User: The target is a YbjN domain-containing protein from Chitinophagaceae.

Target sequence: MSTVEFVHAYIHRLCRQLGANADAIYNAKTGAWYFSRGASTIEVFLTNVGDNEETGRIFFRCIAPIYTITTNPIRQFELYQKMLELNTRHMGIKLALIPDKQLICVISERDIEGMDYGEFITVITDISYWAGYFETSLKEQFGKP

Starting minibinder: NRVAISPFYNPGASPEEKYRALKASYDEALKILKSMDDTSDPDERQTILDLLDIYRSNMEKVAKQ

Computed backbone of the complex, before any changes:
């Protein structure tokens, strides 16, 4: 029994606890579950890092979009500097630029090897909290997108 | 590269292919459950029970197709 299947069970257990339907929030085209976060979502999926599953590592990954970049280039420099500062201050979480979409996301991930349900829950609850925190911080300093 | 989770999320697989994969996963999970005793991690046992329920439910859905 693989740890991929355990993560699948963890997602179903979380969905039961939230009153959500795991199959209903799954998108087969993206291979991800989309949990509600206010007016936005947290995208949750597994990804292989390496040539294949036999030689690579599998990560549990969560991505929360928080800010659409509409600022001019000077404000963008200040925005990116702020993101780097926040990444220095905060543990186990990162702000990232999705360049094709002019979109800032919060990303968290971990290797699924040895991950239990409590650790799985911690990843999701932490990104949910920090996404809200960073979204508010960026909007206050750089304005609504 | 996103990892495929399970045959019940694969829209390209035939019902017969889905059922066979689900049955194999169910049988493996059942073997693991039978190998457990009162020293086994209760969270791991619950996870195996959850998987058995998921696989059985999806086998029933596929059988109706």
């Amino acid at each position: 029994m693989s740890t991929v299947e355990f993560v699948h069970a963890y997602i179903h257990r979380l969905c039961r606890q939230l009153g959500a339907n795991a199959d209903a929030i799954y998108n087969a085209k993206t291979g991800a579950w989309y949990f509600s976060r206010g007016a936005s979502t947290i995208e949750v999926f597994l990804t292989n890092v390496g040539d294949n599953e036999e030689t690579g590592r599998i990560f549990f990954r969560c991505i929360a979009p928080i800010y659409t970049i509409t600022t001019n280039p000077i404000r963008q420099f200040e925005l990116y500097q702020k993101m780097l500062e926040l990444n220095t201050r905060h543990m186990g979480i990162k702000l990232a630029l999705i360049p094709d979409k002019q979109l800032i996301c919060v990303i968290s991930e971990r290797d699924i090897e040895g991950m239990d349900y409590g650790e799985f829950i911690t990843v999701i609850t932490d990104i949910s909290y920090w996404a809200g925190y960073f979204e508010t911080s960026l909007k206050e300093q750089f304005g609504k997108p | 590269n996103r990892v495929a989770i399970s045959p019940f999320y694969n829209p390209g697989a035939s019902p017969e292919e889905k059922y066979r994969a689900l049955k194999a996963s169910y049988d493996e999970a059942l073997k693991i459950l039978k190998s457990m005793d009162d020293t086994s991690d209760p969270d791991e046992r619950q996870t195996i029970l959850d998987l058995l329920d998921i696989y059985r439910s999806n086998m029933e859905k596929v059988a109706k197709q």

How does the binder sit?

Reply: Structures and outcomes here are computed rather than measured, so every verdict on binding is a prediction from a modelled interface.

The binder's N-terminal loop makes backbone hydrogen bonds along the target strand from Leu46 to Asn48, then reaches target His8 and Trp33. Its second helix lies across the target's first, with binder Leu51 against target Met1, Glu5, Phe6 and Ala9.

User: What does p.Arg2Ala do?

Reply: Binder Arg2 forms a salt bridge with target Glu43, hydrogen-bonds to the target's Thr30 backbone and rests on its Phe45. The variant is predicted to bind far worse. No reliable pose emerges, probably because a methyl group cannot replace those interactions.

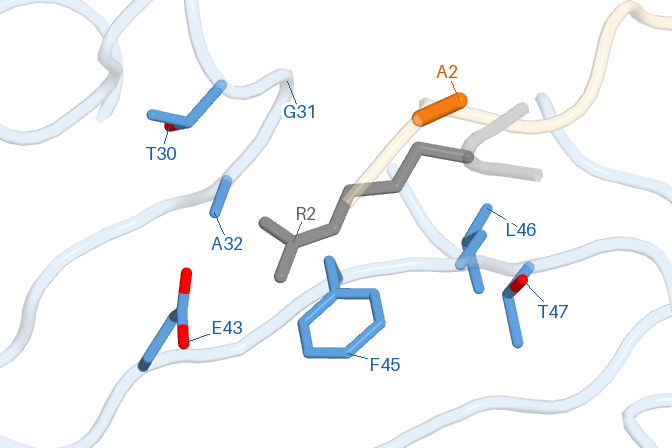
The p.Arg2Ala site, with the old side chain gray, the new one orange, and target residues including Thr30, Glu43 and Phe45 blue. Throughout, dashed lines are the polar contacts of just the one model drawn; only those that persist from model to model count as bonds in the text.

User: And p.Asn58Gln?

Reply: Asn58, on the binder's second helix, has no steady target contact. The modelled interface improves greatly, making this the incumbent, the design that trials build on and are compared with. Gln58 hydrogen-bonds to target Asp23, likely because the extra methylene brings its amide within reach. Binder Phe8 shifts from target His8 to Asp23, and binder Glu28 loses its hydrogen bond to target Met1.

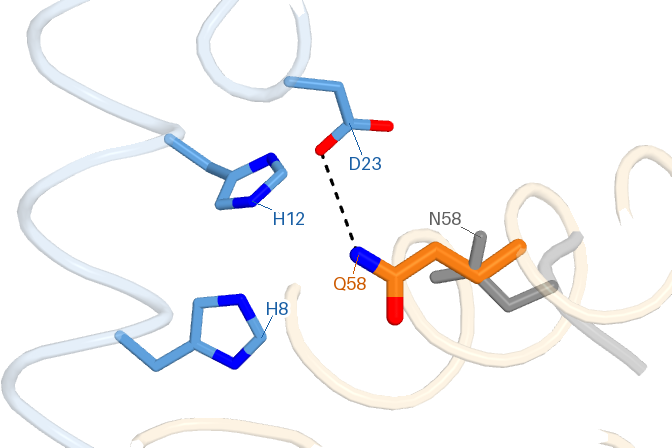
The p.Asn58Gln site with target His8, His12 and Asp23.

User: What about p.Ile48Val?

Reply: Ile48, on the same helix, touches target Phe6. The predicted effect is positive, and the swap is kept. Val48 meets both target Met1 and Phe6, so the smaller branched side chain may fit more comfortably.

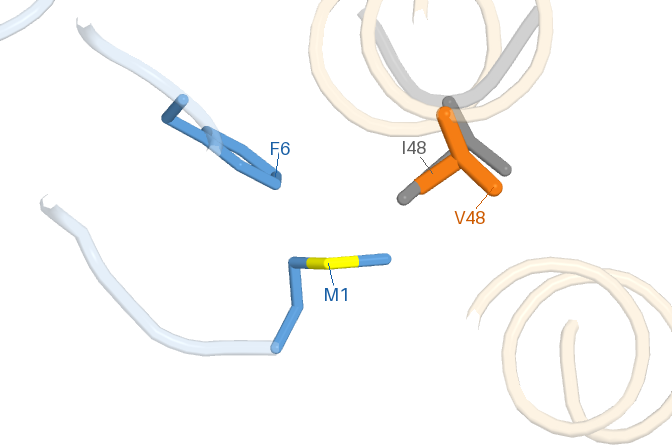
The p.Ile48Val site with target Met1 and Phe6.

User: How does p.Arg2His fare?

Reply: Binder Arg2 still engages target Thr30, Glu43 and Phe45. The modelled interface deteriorates sharply. The binder's placement becomes uncertain, plausibly because histidine is too short and too rarely charged to sustain the salt bridge.

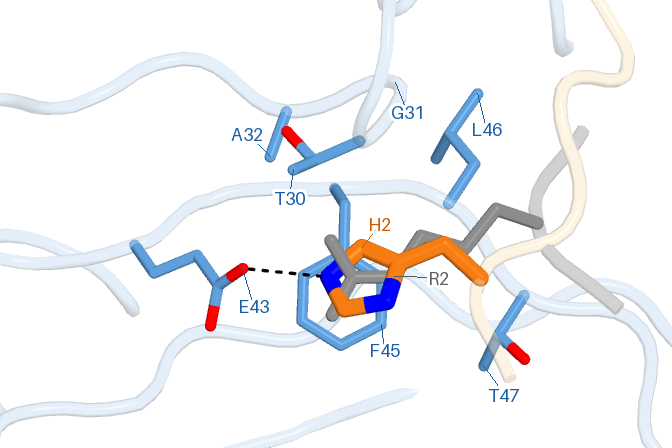
The p.Arg2His site with target Thr30, Glu43 and Phe45.

User: And p.Ile5Val with p.Lys61Ala?

Reply: Binder loop residue Ile5 nestles against target His8, Trp33 and Leu46, while Lys61 on the binder's second helix pairs with target Asp23. This design is predicted to bind better and becomes the incumbent. Val5 keeps those partners and adds target Val4, Ala61 makes no lasting contact, and binder Val48 leaves target Met1. Snugger loop packing may outweigh the lost salt bridge, but the trial isolates neither swap.

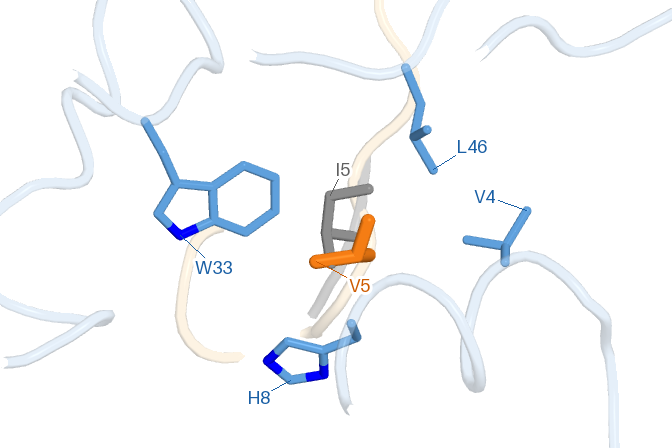
The p.Ile5Val site with target Val4, His8, Trp33 and Leu46.

User: What happens with p.Val3Ile?

Reply: Binder Val3 touches target Val4, Leu46, Thr47, Asn48 and Ile58, pairing backbones with Leu46. Predicted binding is about the same, so the incumbent stays. Ile3 loses only target Val4; elsewhere, binder Tyr9 leaves target His8 and binder Leu51 leaves target Phe6. The preserved backbone bond may explain the tolerance.

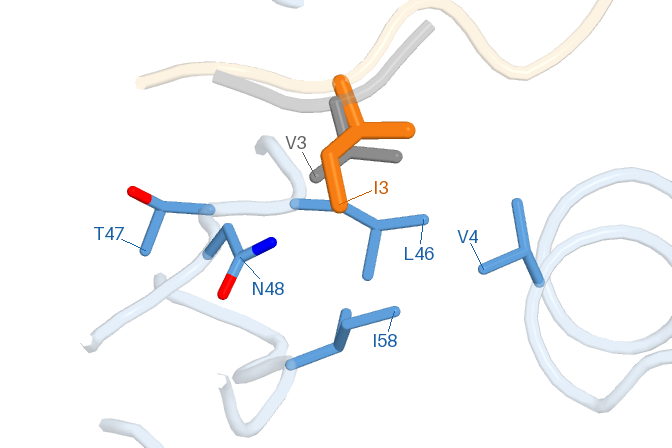
The p.Val3Ile site with target Val4, Leu46 and Ile58.

User: And p.Arg2Leu?

Reply: Binder Arg2 combines polar bonds to target Thr30 and Glu43 with packing against target Phe45. The predicted effect is strongly negative. There is no dependable docking, suggesting that hydrophobic bulk cannot stand in for the guanidinium group.

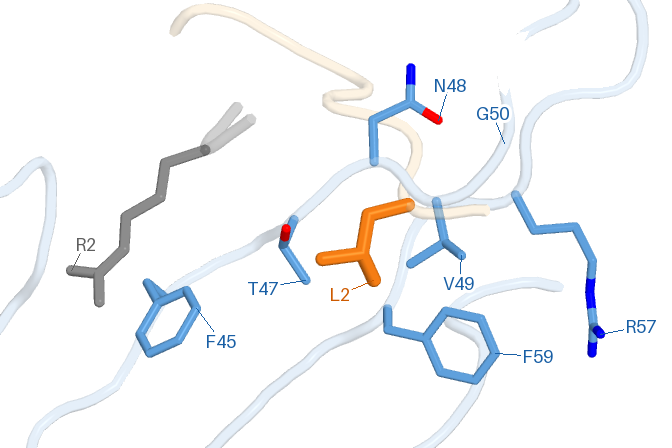
The p.Arg2Leu variant laid onto the earlier design's pose, with target Phe45, Thr47 and Phe59.

User: What does p.Lys34Asp change?

Reply: Lys34, on the binder's first helix, has no regular target partner. The modelled interface is essentially unchanged, and the swap is dropped. Asp34 has no partner either, so the charge reversal is probably too remote to matter.

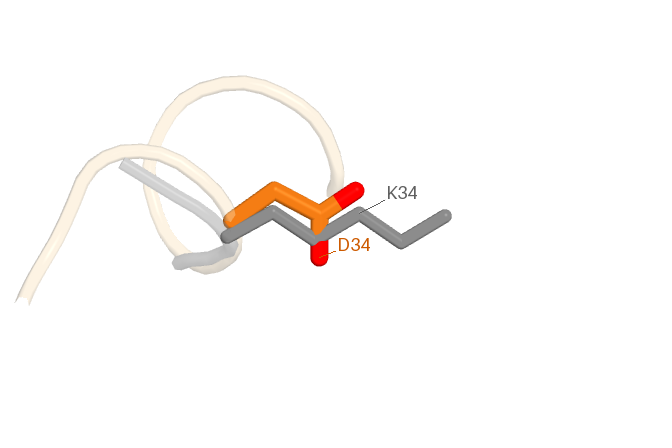
The p.Lys34Asp site, with no target residue near enough to draw.

User: How about p.Glu44Ile?

Reply: Glu44, on the binder's second helix, leans on target Phe6. The predicted effect is neutral, leaving the incumbent in place. Ile44 keeps that contact, which apparently needs no charge, while binder Thr47 loses its hydrogen bond to target Arg13.

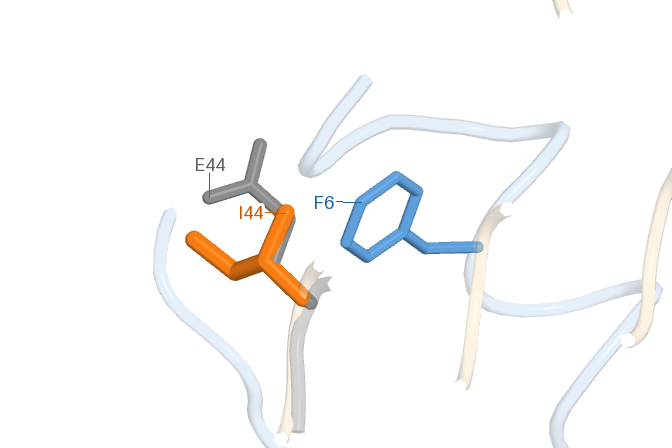
The p.Glu44Ile site with target Phe6.

User: And p.Arg2Pro?

Reply: Binder Arg2 ties the loop to target Thr30, Glu43 and Phe45. With proline, the design is predicted to bind much worse. It finds no convincing position. Proline restricts the backbone, but the likelier cause, shared by every replacement here, is losing arginine's long, charged side chain.

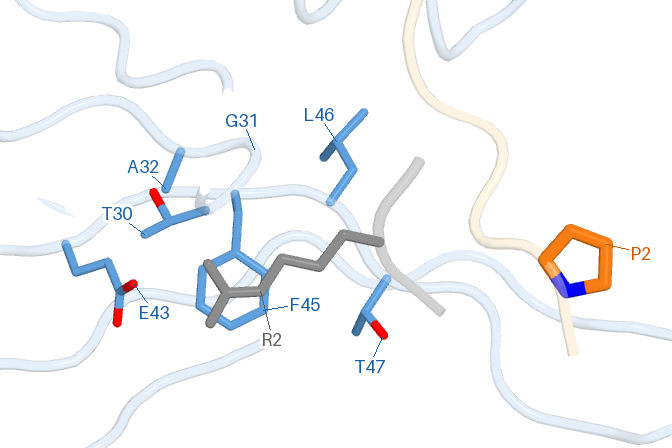
The p.Arg2Pro variant laid onto the earlier design's pose, with target Thr30, Glu43 and Phe45.

User: What about p.Val5Met with p.Ile54Gln?

Reply: Binder Val5 sits among target Val4, His8, Trp33 and Leu46, and Ile54, on the binder's second helix, covers target Ala9 and His12. The modelled interface deteriorates severely, and no trustworthy contacts can be assigned. Methionine may crowd its pocket, or polar glutamine may spoil the helix packing; either could be responsible.

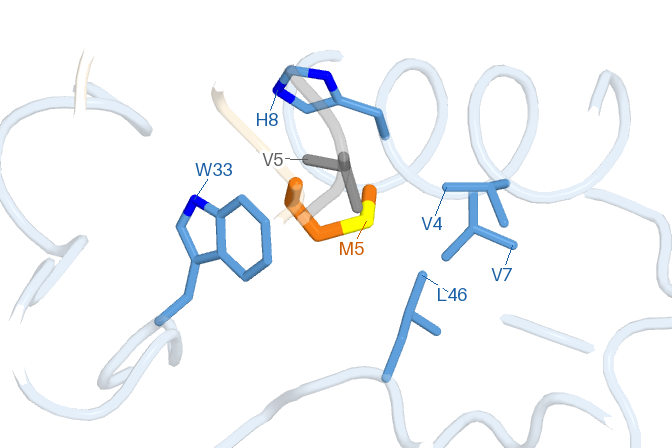
The p.Val5Met site with target Val4, His8, Trp33 and Leu46.

User: And p.Tyr9Met with p.Glu44Asp?

Reply: Binder loop residue Tyr9 lies against target His8, Asp23, Tyr26 and Trp33 and hydrogen-bonds to target His12 and Asp23. Binder Glu44 touches target Phe6. The pair is predicted to bind worse. Met9 retains only target Tyr26; Asp44 keeps target Phe6, though binder Leu51 loses it. Removing tyrosine's ring and hydroxyl seems the likelier cause, but the swaps are not separated.

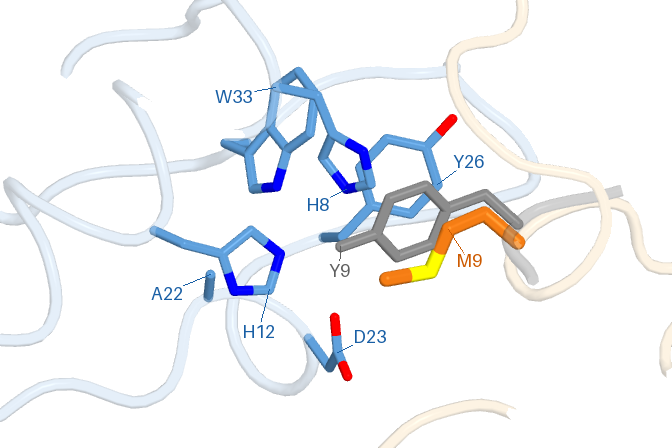
The p.Tyr9Met site with target His12, Asp23, Tyr26 and Trp33.

User: What comes of p.Asp50Glu with p.Gln58Val?

Reply: On the binder's second helix, Asp50 forms salt bridges with target Arg13 and Arg16, and Gln58 bonds to target Asp23. The predicted effect is large and negative. The arrangement of the complex is left unresolved. Valine cannot supply glutamine's hydrogen bond, and the longer glutamate may misplace its charge, so both could contribute.

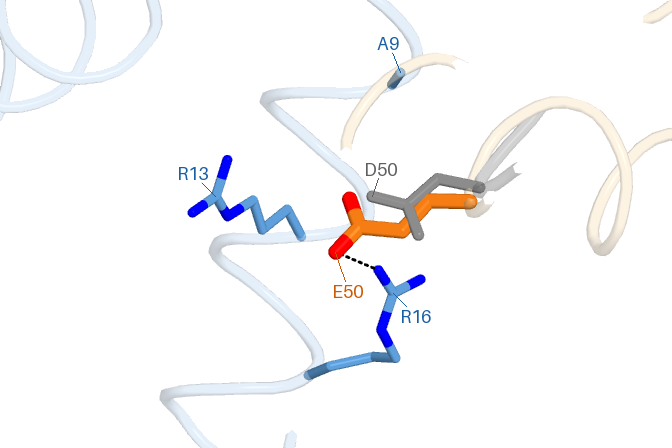
The p.Asp50Glu site with target Ala9, Arg13 and Arg16.

User: And p.Ile54Val?

Reply: Binder Ile54 contacts target Ala9 and His12. Predicted binding hardly moves, and isoleucine stays. Val54 keeps only target His12, and binder Leu51 loses target Phe6. A smaller hydrophobic side chain appears sufficient.

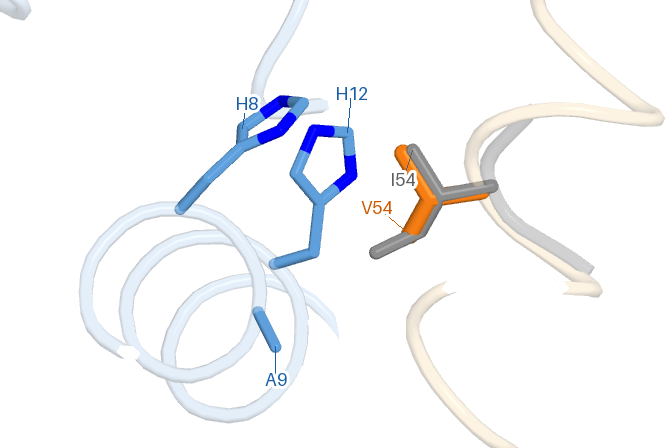
The p.Ile54Val site with target His8, Ala9 and His12.

User: How does p.Pro11Thr fare?

Reply: Binder loop residue Pro11 only grazes target Ala28. The modelled interface holds level, and the incumbent stands. Thr11 is just as peripheral, which probably explains the tolerance, although binder Tyr9 loses target His8.

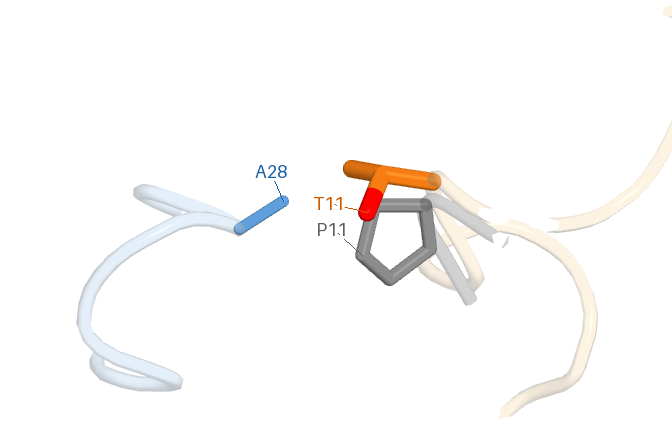
The p.Pro11Thr site with target Ala28.

User: What about p.Phe8Leu with p.Ile54Gln?

Reply: Binder Phe8 rests against target Asp23, and binder Ile54 against target Ala9 and His12. This variant is predicted to bind far worse, with no credible binding geometry. Both trials containing Gln54 fare badly, which casts suspicion on polarity there, but neither tests it alone.

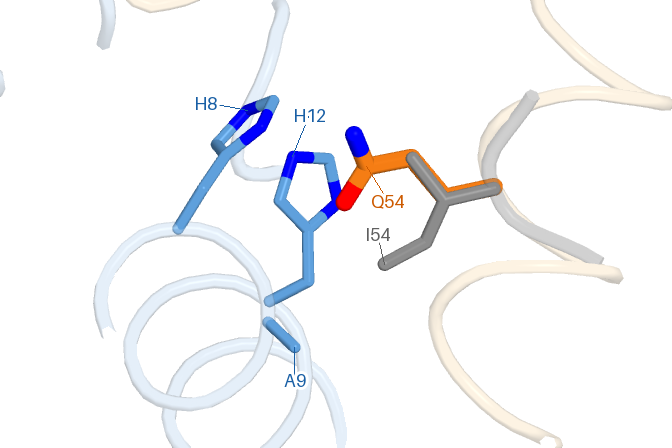
The p.Ile54Gln site with target His8, Ala9 and His12.

User: And p.Tyr55Met with p.Gln58Arg?

Reply: Tyr55, on the binder's second helix, now just brushes target Glu5 and His8, while binder Gln58 bonds to target Asp23. The modelled interface deteriorates greatly. Met55 has no stable partner, yet Arg58 gains a salt bridge to target Asp23 and a hydrogen bond to target His12. Binder Val5 trades target Val4 and Leu46 for Tyr26, and binder Phe8 leaves target Asp23. The disturbed loop may cost more than the new bonds return, though neither swap can be singled out.

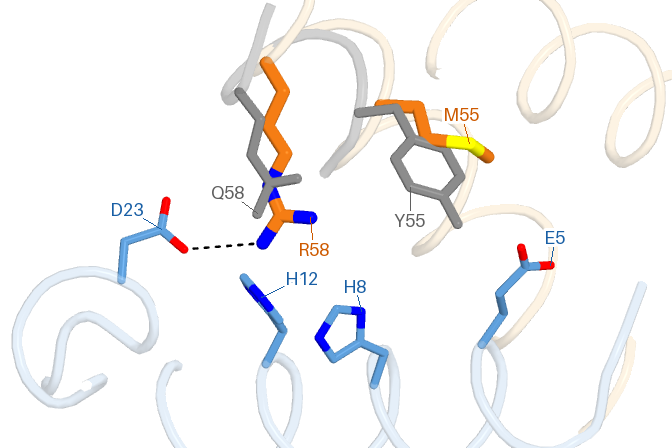
The p.Gln58Arg and p.Tyr55Met sites with target Glu5, His8, His12 and Asp23.

User: Which design is best overall?

Reply: The incumbent carrying p.Asn58Gln, p.Ile48Val, p.Ile5Val and p.Lys61Ala, which is predicted to bind far better than the start.

Final sequence: NRVAVSPFYNPGASPEEKYRALKASYDEALKILKSMDDTSDPDERQTVLDLLDIYRSQMEAVAKQ

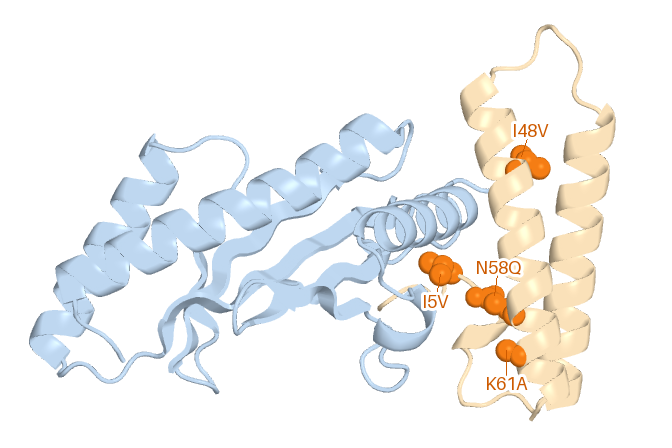
The whole final complex, with the target pale blue, the binder pale orange and side chains that differ from the start as orange spheres.

User: What does this target want from a binder?

Reply: In the binder's loop, the predictions favor arginine at position 2 for target Glu43 and Phe45, a branched hydrophobic residue at 3, compact valine at 5, and tyrosine at 9 for both aromatic packing and hydrogen bonds.

On the binder's second helix, they favor valine at 48 and glutamine at 58, which reaches target Asp23. They also support keeping aspartate at 50 facing target Arg13 and Arg16, and isoleucine or valine at 54. Binder Leu51 supplies central packing but is never varied, while positions 11, 34 and 44 tolerate the single swaps tried.

Above all, they argue against replacing binder Arg2. Less certainly, since the evidence comes from paired swaps, they discourage a longer side chain at 5, losing the ring at 9, a polar residue at 54, and valine or arginine at 58.